Mutations in a minibinder against a DUF465 domain-containing protein

The target was a DUF465 domain-containing protein from Alphaproteobacteria.

Target sequence: MPHDSPAAPTRAPRPDDGAFQALHAEREALERDLALAKARQNFSTEPGEAERARADEASMLMSLDRLLTRIRAAEYQRRPGAKRW

Starting binder sequence: SARERRRRALEERLIPLYEEAKRTGDIDVIRAGIEVMAQLPPGDSPELKQMHKDLLRLEEEQLAQ

Backbone model:
Amino acid sequence: MPHDSPAAPTRAPRPDDGAFQALHAEREALERDLALAKARQNFSTEPGEAERARADEASMLMSLDRLLTRIRAAEYQRRPGAKRW
Amino acid sequence: SARERRRRALEERLIPLYEEAKRTGDIDVIRAGIEVMAQLPPGDSPELKQMHKDLLRLEEEQLAQ
Repeated sequence: MPHDSPAAPTRAPRPDDGAFQALHAEREALERDLALAKARQNFSTEPGEAERARADEASMLMSLDRLLTRIRAAEYQRRPGAKRW
Repeated sequence: SARERRRRALEERLIPLYEEAKRTGDIDVIRAGIEVMAQLPPGDSPELKQMHKDLLRLEEEQLAQ
């Protein structure tokens, strides 16, 4: 959770800001594709489509887990004080 | 039950999204409708199955542009 209380001075954009935003854009796209697969499982009228959608969901959940690990690592490297090693 | 109330609320939310999606073809509205359908339990309602089929068709048409 963010715990910053007072407004901090605006800092200059970092070179990795675009890469961090791209990771979150990728997460949003994957979550949307998960919703598509789940809706197909729930309401598809073709049995083969529902089975493929179940397999797609399983694969996407594994991809989402890996992506969330990447996001958490990026958040850690962007934390205040990360450059003070 | 709280489960039945949530299901009804989701279905009530879905109908205006579906109608707006058909009227406008707005990809964000189409996707919002699909996201609501992902939260509904599986069911055999012909109306819900038709709405799903229509939303998928509309999405495919918009992405093909």

All structures and outcomes reported here were computed rather than measured, and remain unverified predictions.

Candidate 1 carried A38->Y in the binder's second helix, where the alanine rested against target A35 and K38. The mutation was predicted to weaken the interaction relative to the starting design. The tyrosine could not be placed reliably, and its ring may have been too large for a spot so close to the target helix.

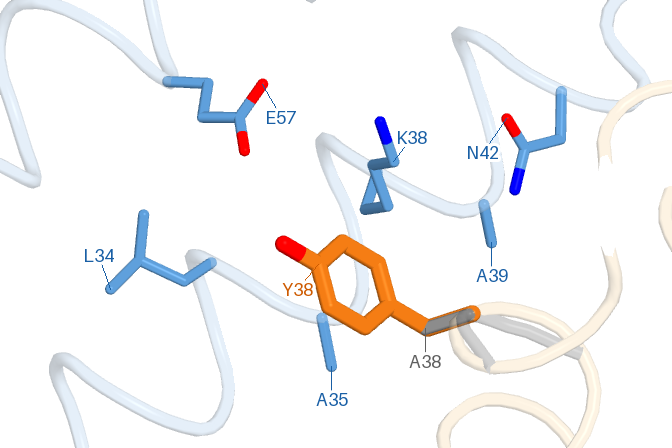
A38->Y overlaid on the earlier pose, with the old side chain in gray, the new one in orange and target residues, including A35, K38 and A39, in blue. These views use one predicted model apiece and draw its polar contacts as dashes; a bond that most other predictions lack is treated as absent in the text.

Candidate 2 carried L40->T in the loop after the second helix. The leucine lay against target F43, and its backbone hydrogen-bonded to target N42. When the mutation was introduced into the starting design, predicted binding declined. No dependable bound arrangement emerged, but the shorter, more polar threonine was probably a poorer partner for the phenyl ring.

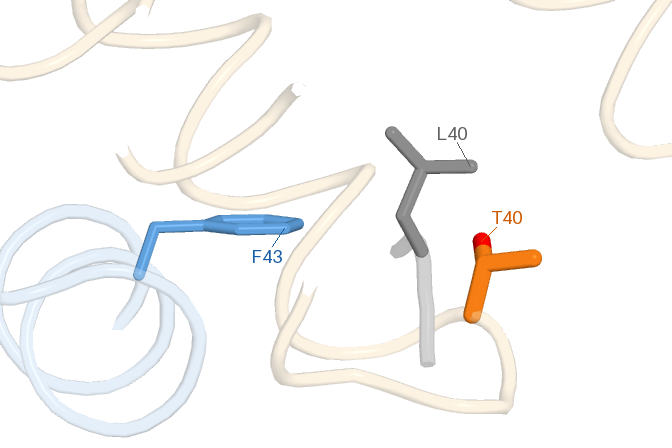
L40->T overlaid on the earlier pose, beside target F43.

Candidate 3 combined M37->W in the second helix with H52->E in the third. Both original residues touched target F43, and the histidine also met target A39 and R40. Computed affinity went down, and the starting design was retained. The new contacts were uncertain, and either added bulk or added charge could have disturbed the packing around target F43.

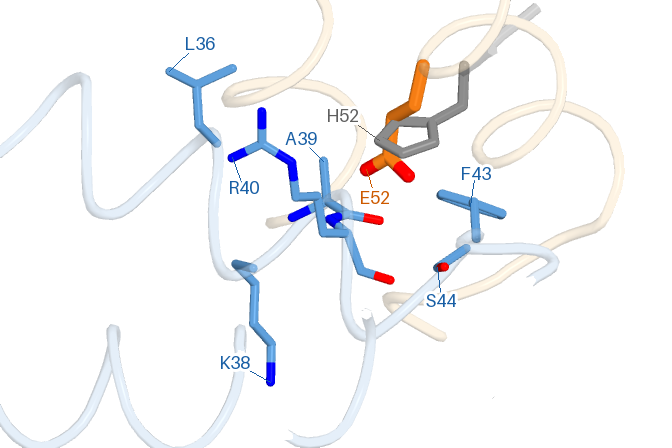
H52->E overlaid on the earlier pose, near target A39, R40 and F43.

Candidate 4 combined R31->W in the second helix with G43->S in the loop. The arginine lay against target R32, bringing like charges together, while the glycine only grazed target N42 and F43. The pair greatly strengthened predicted binding, and this became the best design so far, with both mutations carried forward.

Binder W31 packed against target R32 and L36. Binder S43 touched target F43 and formed a main-chain-to-main-chain hydrogen bond with target N42, which also gained hydrogen bonds from the backbones of binder M37 and A38. Relief of charge repulsion and a better-seated loop were both plausible causes, but neither mutation was tested alone.

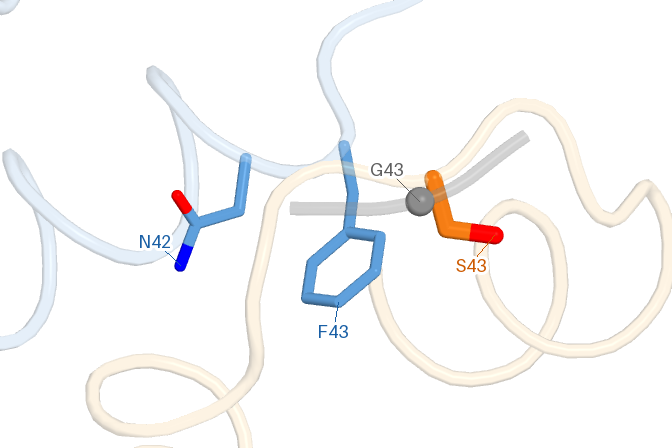
G43->S with target N42 and F43.

Candidate 5 carried A38->M, replacing an alanine that now had a backbone hydrogen bond to target N42 as well as contact with target A35 and K38. Applied to the best design so far, the mutation was expected to lower binding sharply. The methionine's contacts could not be assigned, but the result suggested that even a flexible side chain needed more room than this site offered.

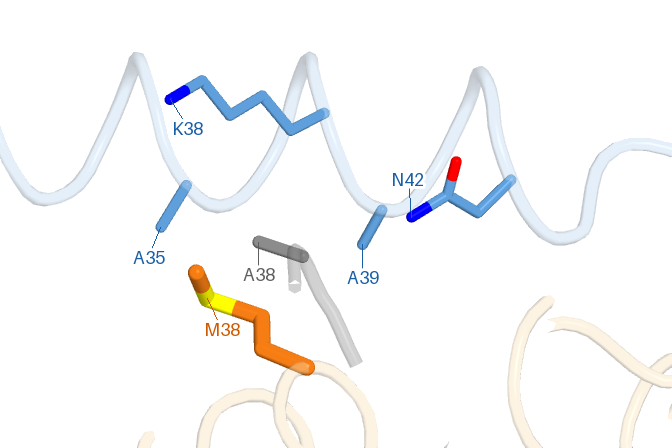
A38->M with target A35, K38, A39 and N42.

Candidate 6 paired A38->Y, at the same alanine facing target A35 and K38, with P41->T, at a loop proline that brushed target N42 and F43. Relative to the best design so far, the variant greatly reduced modelled binding. Its placement was unreliable. The tyrosine had already been unfavorable alone, so no separate cost could be attributed to losing the proline.

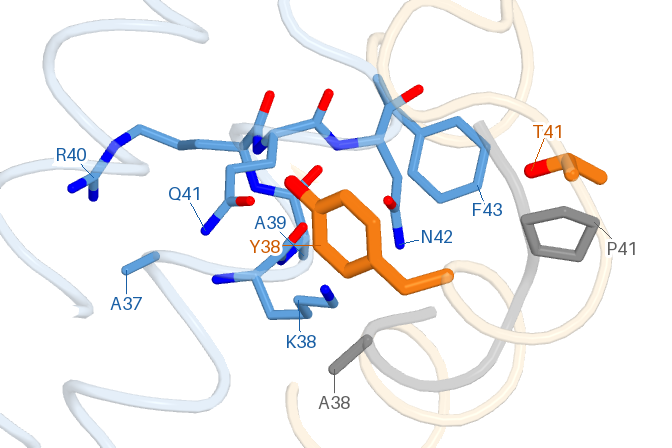
A38->Y and P41->T overlaid on the earlier pose, near target K38, A39, N42 and F43.

Candidate 7 carried S43->Y, at the loop serine that bonded to the backbone of target N42 and touched target F43. The main finding was a much weaker predicted interaction. No clear binding geometry was obtained, although a bulky ring could have kept the two backbones from approaching closely.

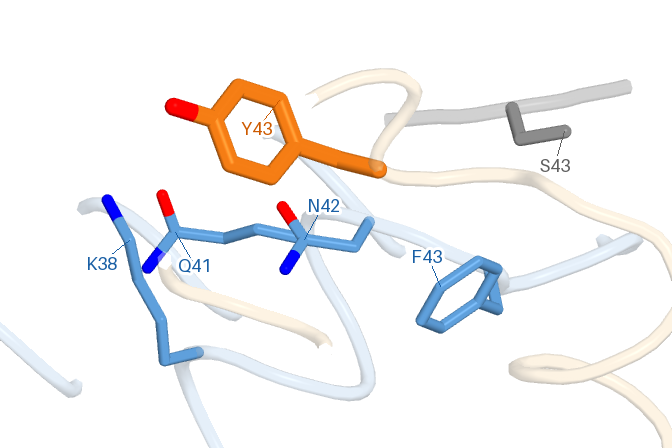
S43->Y overlaid on the earlier pose, near target K38, Q41, N42 and F43.

Candidate 8 combined E35->L, at a second-helix glutamate in marginal contact with target A35, and S43->T, at the serine beside target N42 and F43. When these were introduced into the best design so far, predicted binding fell steeply. Neither new residue could be positioned with confidence. Threonine's branched side chain might have strained the loop, but its effect could not be separated from that of the leucine.

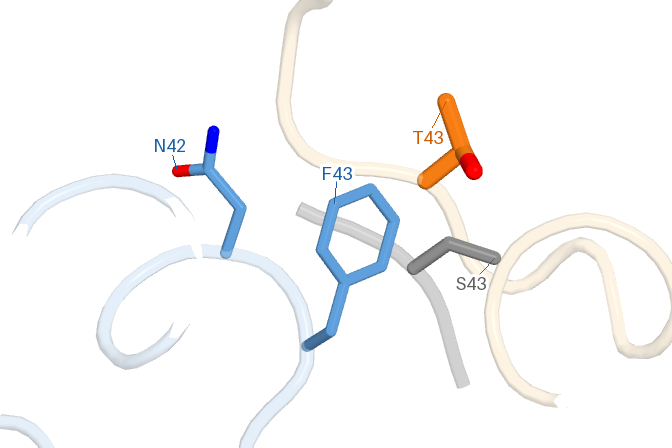
S43->T with target N42 and F43.

Candidate 9 carried L40->R, replacing the loop leucine that leaned on target F43 and bonded through its backbone to target N42. Computed affinity dropped markedly. The arginine's contacts were unresolved, and a long, charged side chain presumably made a poor substitute for a compact hydrophobic one.

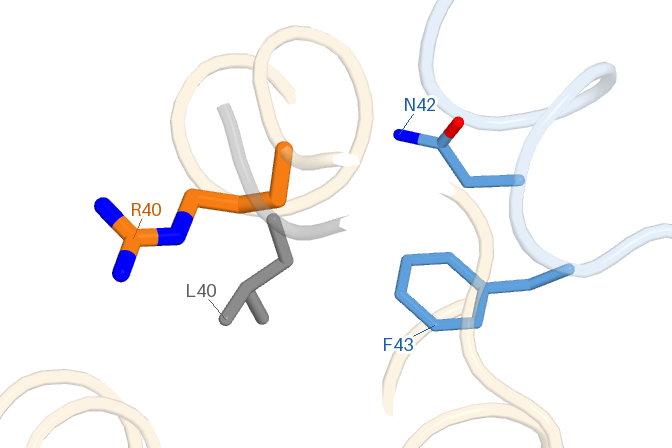
L40->R overlaid on the earlier pose, beside target N42 and F43.

Candidate 10 combined W31->E and P42->L. The tryptophan had covered target R32 and L36, and the loop proline had rested on target N42. Together the mutations substantially weakened predicted binding. The model gave no trustworthy complex. Any attraction between glutamate and target R32 apparently failed to offset the loss of aromatic packing, loop rigidity or both.

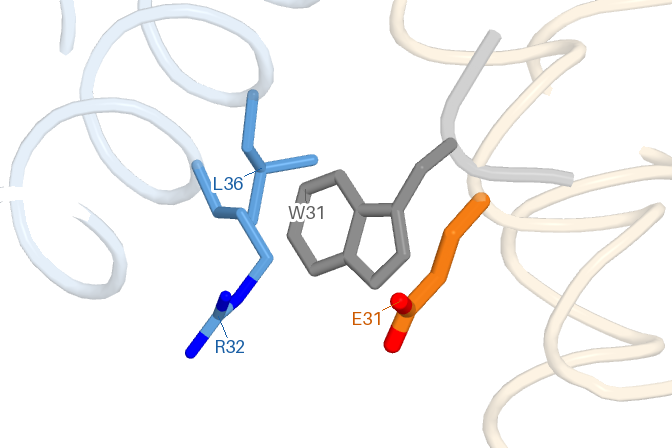
W31->E with target R32 and L36.

Candidate 11 carried L40->Q, again at the leucine adjoining target N42 and F43. With this mutation applied, binding was expected to fall far below that of the best design so far. The glutamine kept the backbone hydrogen bond to target N42 but lost the packing against target F43, which pointed to the hydrophobic contact as the leucine's important contribution.

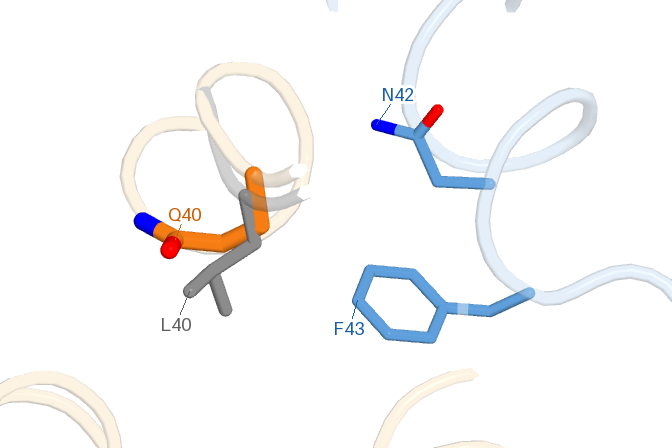
L40->Q with target N42 and F43.

Candidate 12 carried L40->Y, putting an aromatic ring where the leucine had met target F43. Its effect on modelled binding was a large reduction. Like glutamine, tyrosine preserved the backbone bond to target N42 without packing against target F43. The position therefore seemed to depend on leucine's shape as well as its nonpolar character.

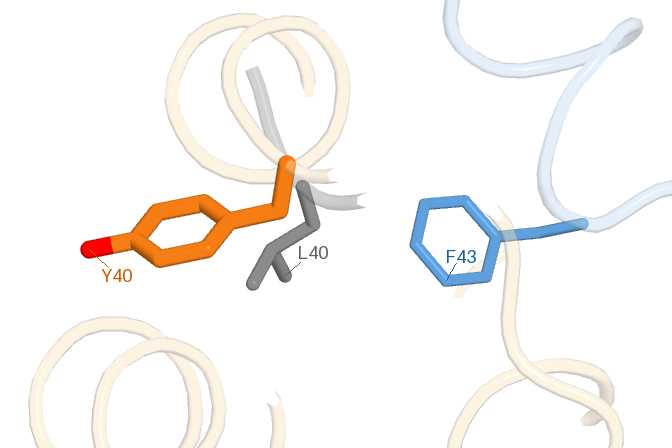
L40->Y with target F43.

Candidate 13 carried K49->E in the third helix. The lysine ran alongside target F43 and T45 and hydrogen-bonded to the backbone of target S44. The mutation was predicted to weaken the interaction severely. The resulting geometry was uncertain, but glutamate is shorter and cannot donate a side-chain hydrogen bond to a backbone carbonyl, which may explain the loss.

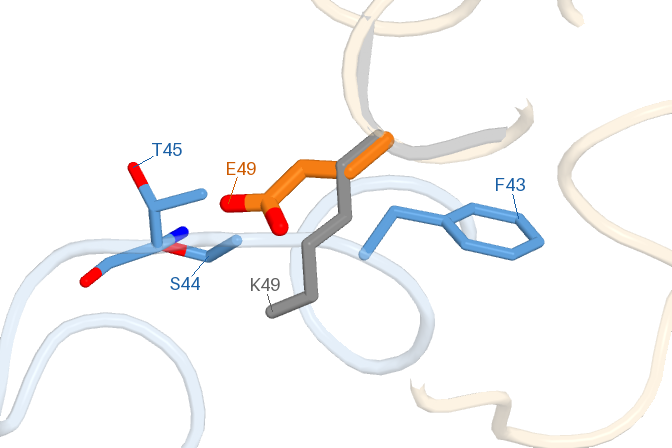
K49->E overlaid on the earlier pose, near target F43, S44 and T45.

Candidate 14 combined L40->Q and K49->R, changing the leucine that contacted target N42 and F43 and the lysine that contacted target F43, S44 and T45. When both entered the best design so far, predicted binding declined sharply. No reliable contacts could be read. Because the glutamine alone had caused a large loss, the result did not show whether arginine could stand in for lysine.

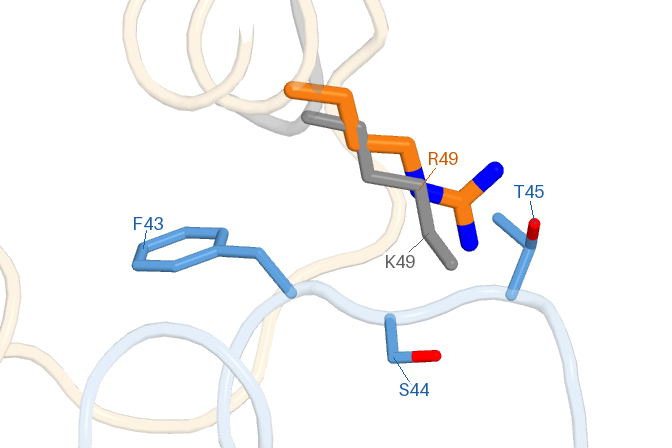
K49->R with target F43, S44 and T45.

Candidate 15 combined A38->W, at the alanine against target A35 and K38, with P42->T, at the proline against target N42. Computed affinity was far lower. The bound arrangement was poorly defined. Crowding by tryptophan would fit the other replacements of this alanine, although removing the proline may also have contributed.

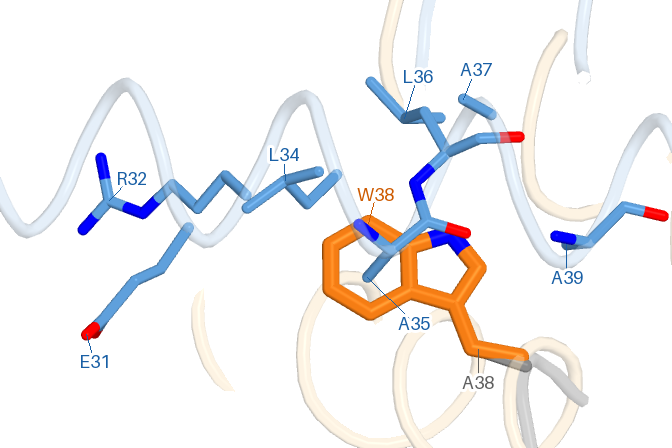
A38->W overlaid on the earlier pose, near target R32, A35, L36 and A39.

Candidate 16 carried A38->Y alone, this time in the binder containing W31 and S43, where the alanine contacted target A35, K38 and N42. The mutation greatly weakened predicted binding. Once more the tyrosine had no well-defined placement, suggesting that the improved interface had opened no extra room.

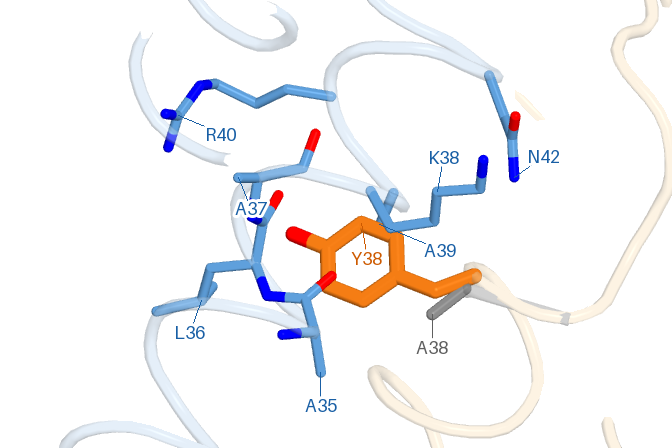
A38->Y overlaid on the earlier pose, near target A35, K38, A39 and N42.

Candidate 17 carried L48->F in the third helix, where the leucine touched target F43. Applied to the best design so far, the mutation was expected to raise binding, and it was kept. The phenylalanine contacted the same target residue, so no new partner explained the gain, although packing between aromatic rings may have given a better fit.

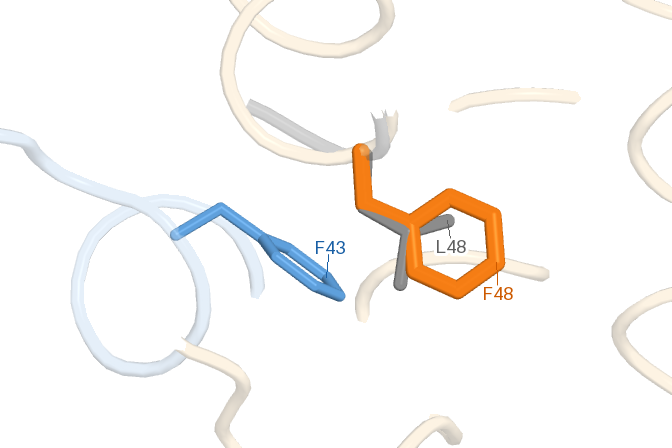
L48->F with target F43.

Candidate 17 was the best design overall. It differed from the start by R31->W, G43->S and L48->F, had a confidently modelled interface and was predicted to bind far better.

Final binder sequence: SARERRRRALEERLIPLYEEAKRTGDIDVIWAGIEVMAQLPPSDSPEFKQMHKDLLRLEEEQLAQ

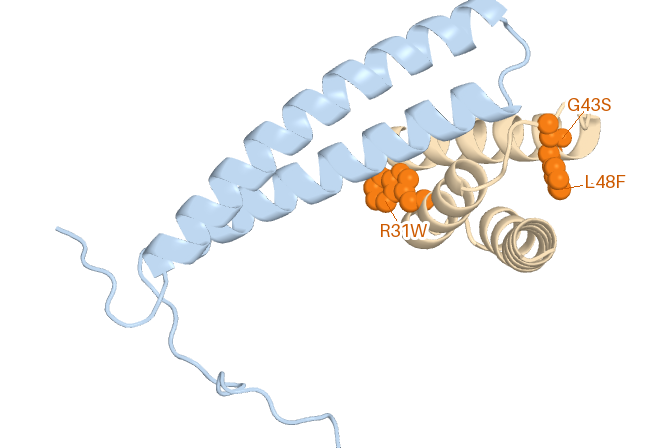
The final complex, with the target in pale blue, the binder in pale orange and the side chains that differ from the start as orange spheres.

Taken together, the predictions favored a binder that surrounded target F43 with largely nonpolar surfaces and offered backbone hydrogen bonds to target N42. Binder M37, L40, S43, F48, K49 and H52 supplied the packing, and the backbones of binder M37, A38, L40 and S43 supplied the bonds, with P42 resting alongside. Further along the target helix, binder W31 and I34 met target R32 and L36, respectively.

Single mutations supported a small alanine at binder position 38, an aliphatic leucine at 40, serine over tyrosine at 43, an aromatic phenylalanine at 48 and a hydrogen-bond-donating lysine at 49. Support for binder W31, M37, P42 and H52 was less direct, since they were changed only in combination. The predictions argued against bulk at binder positions 38 and 43, against polar, charged or tyrosine side chains at 40, and against a negative charge at 49.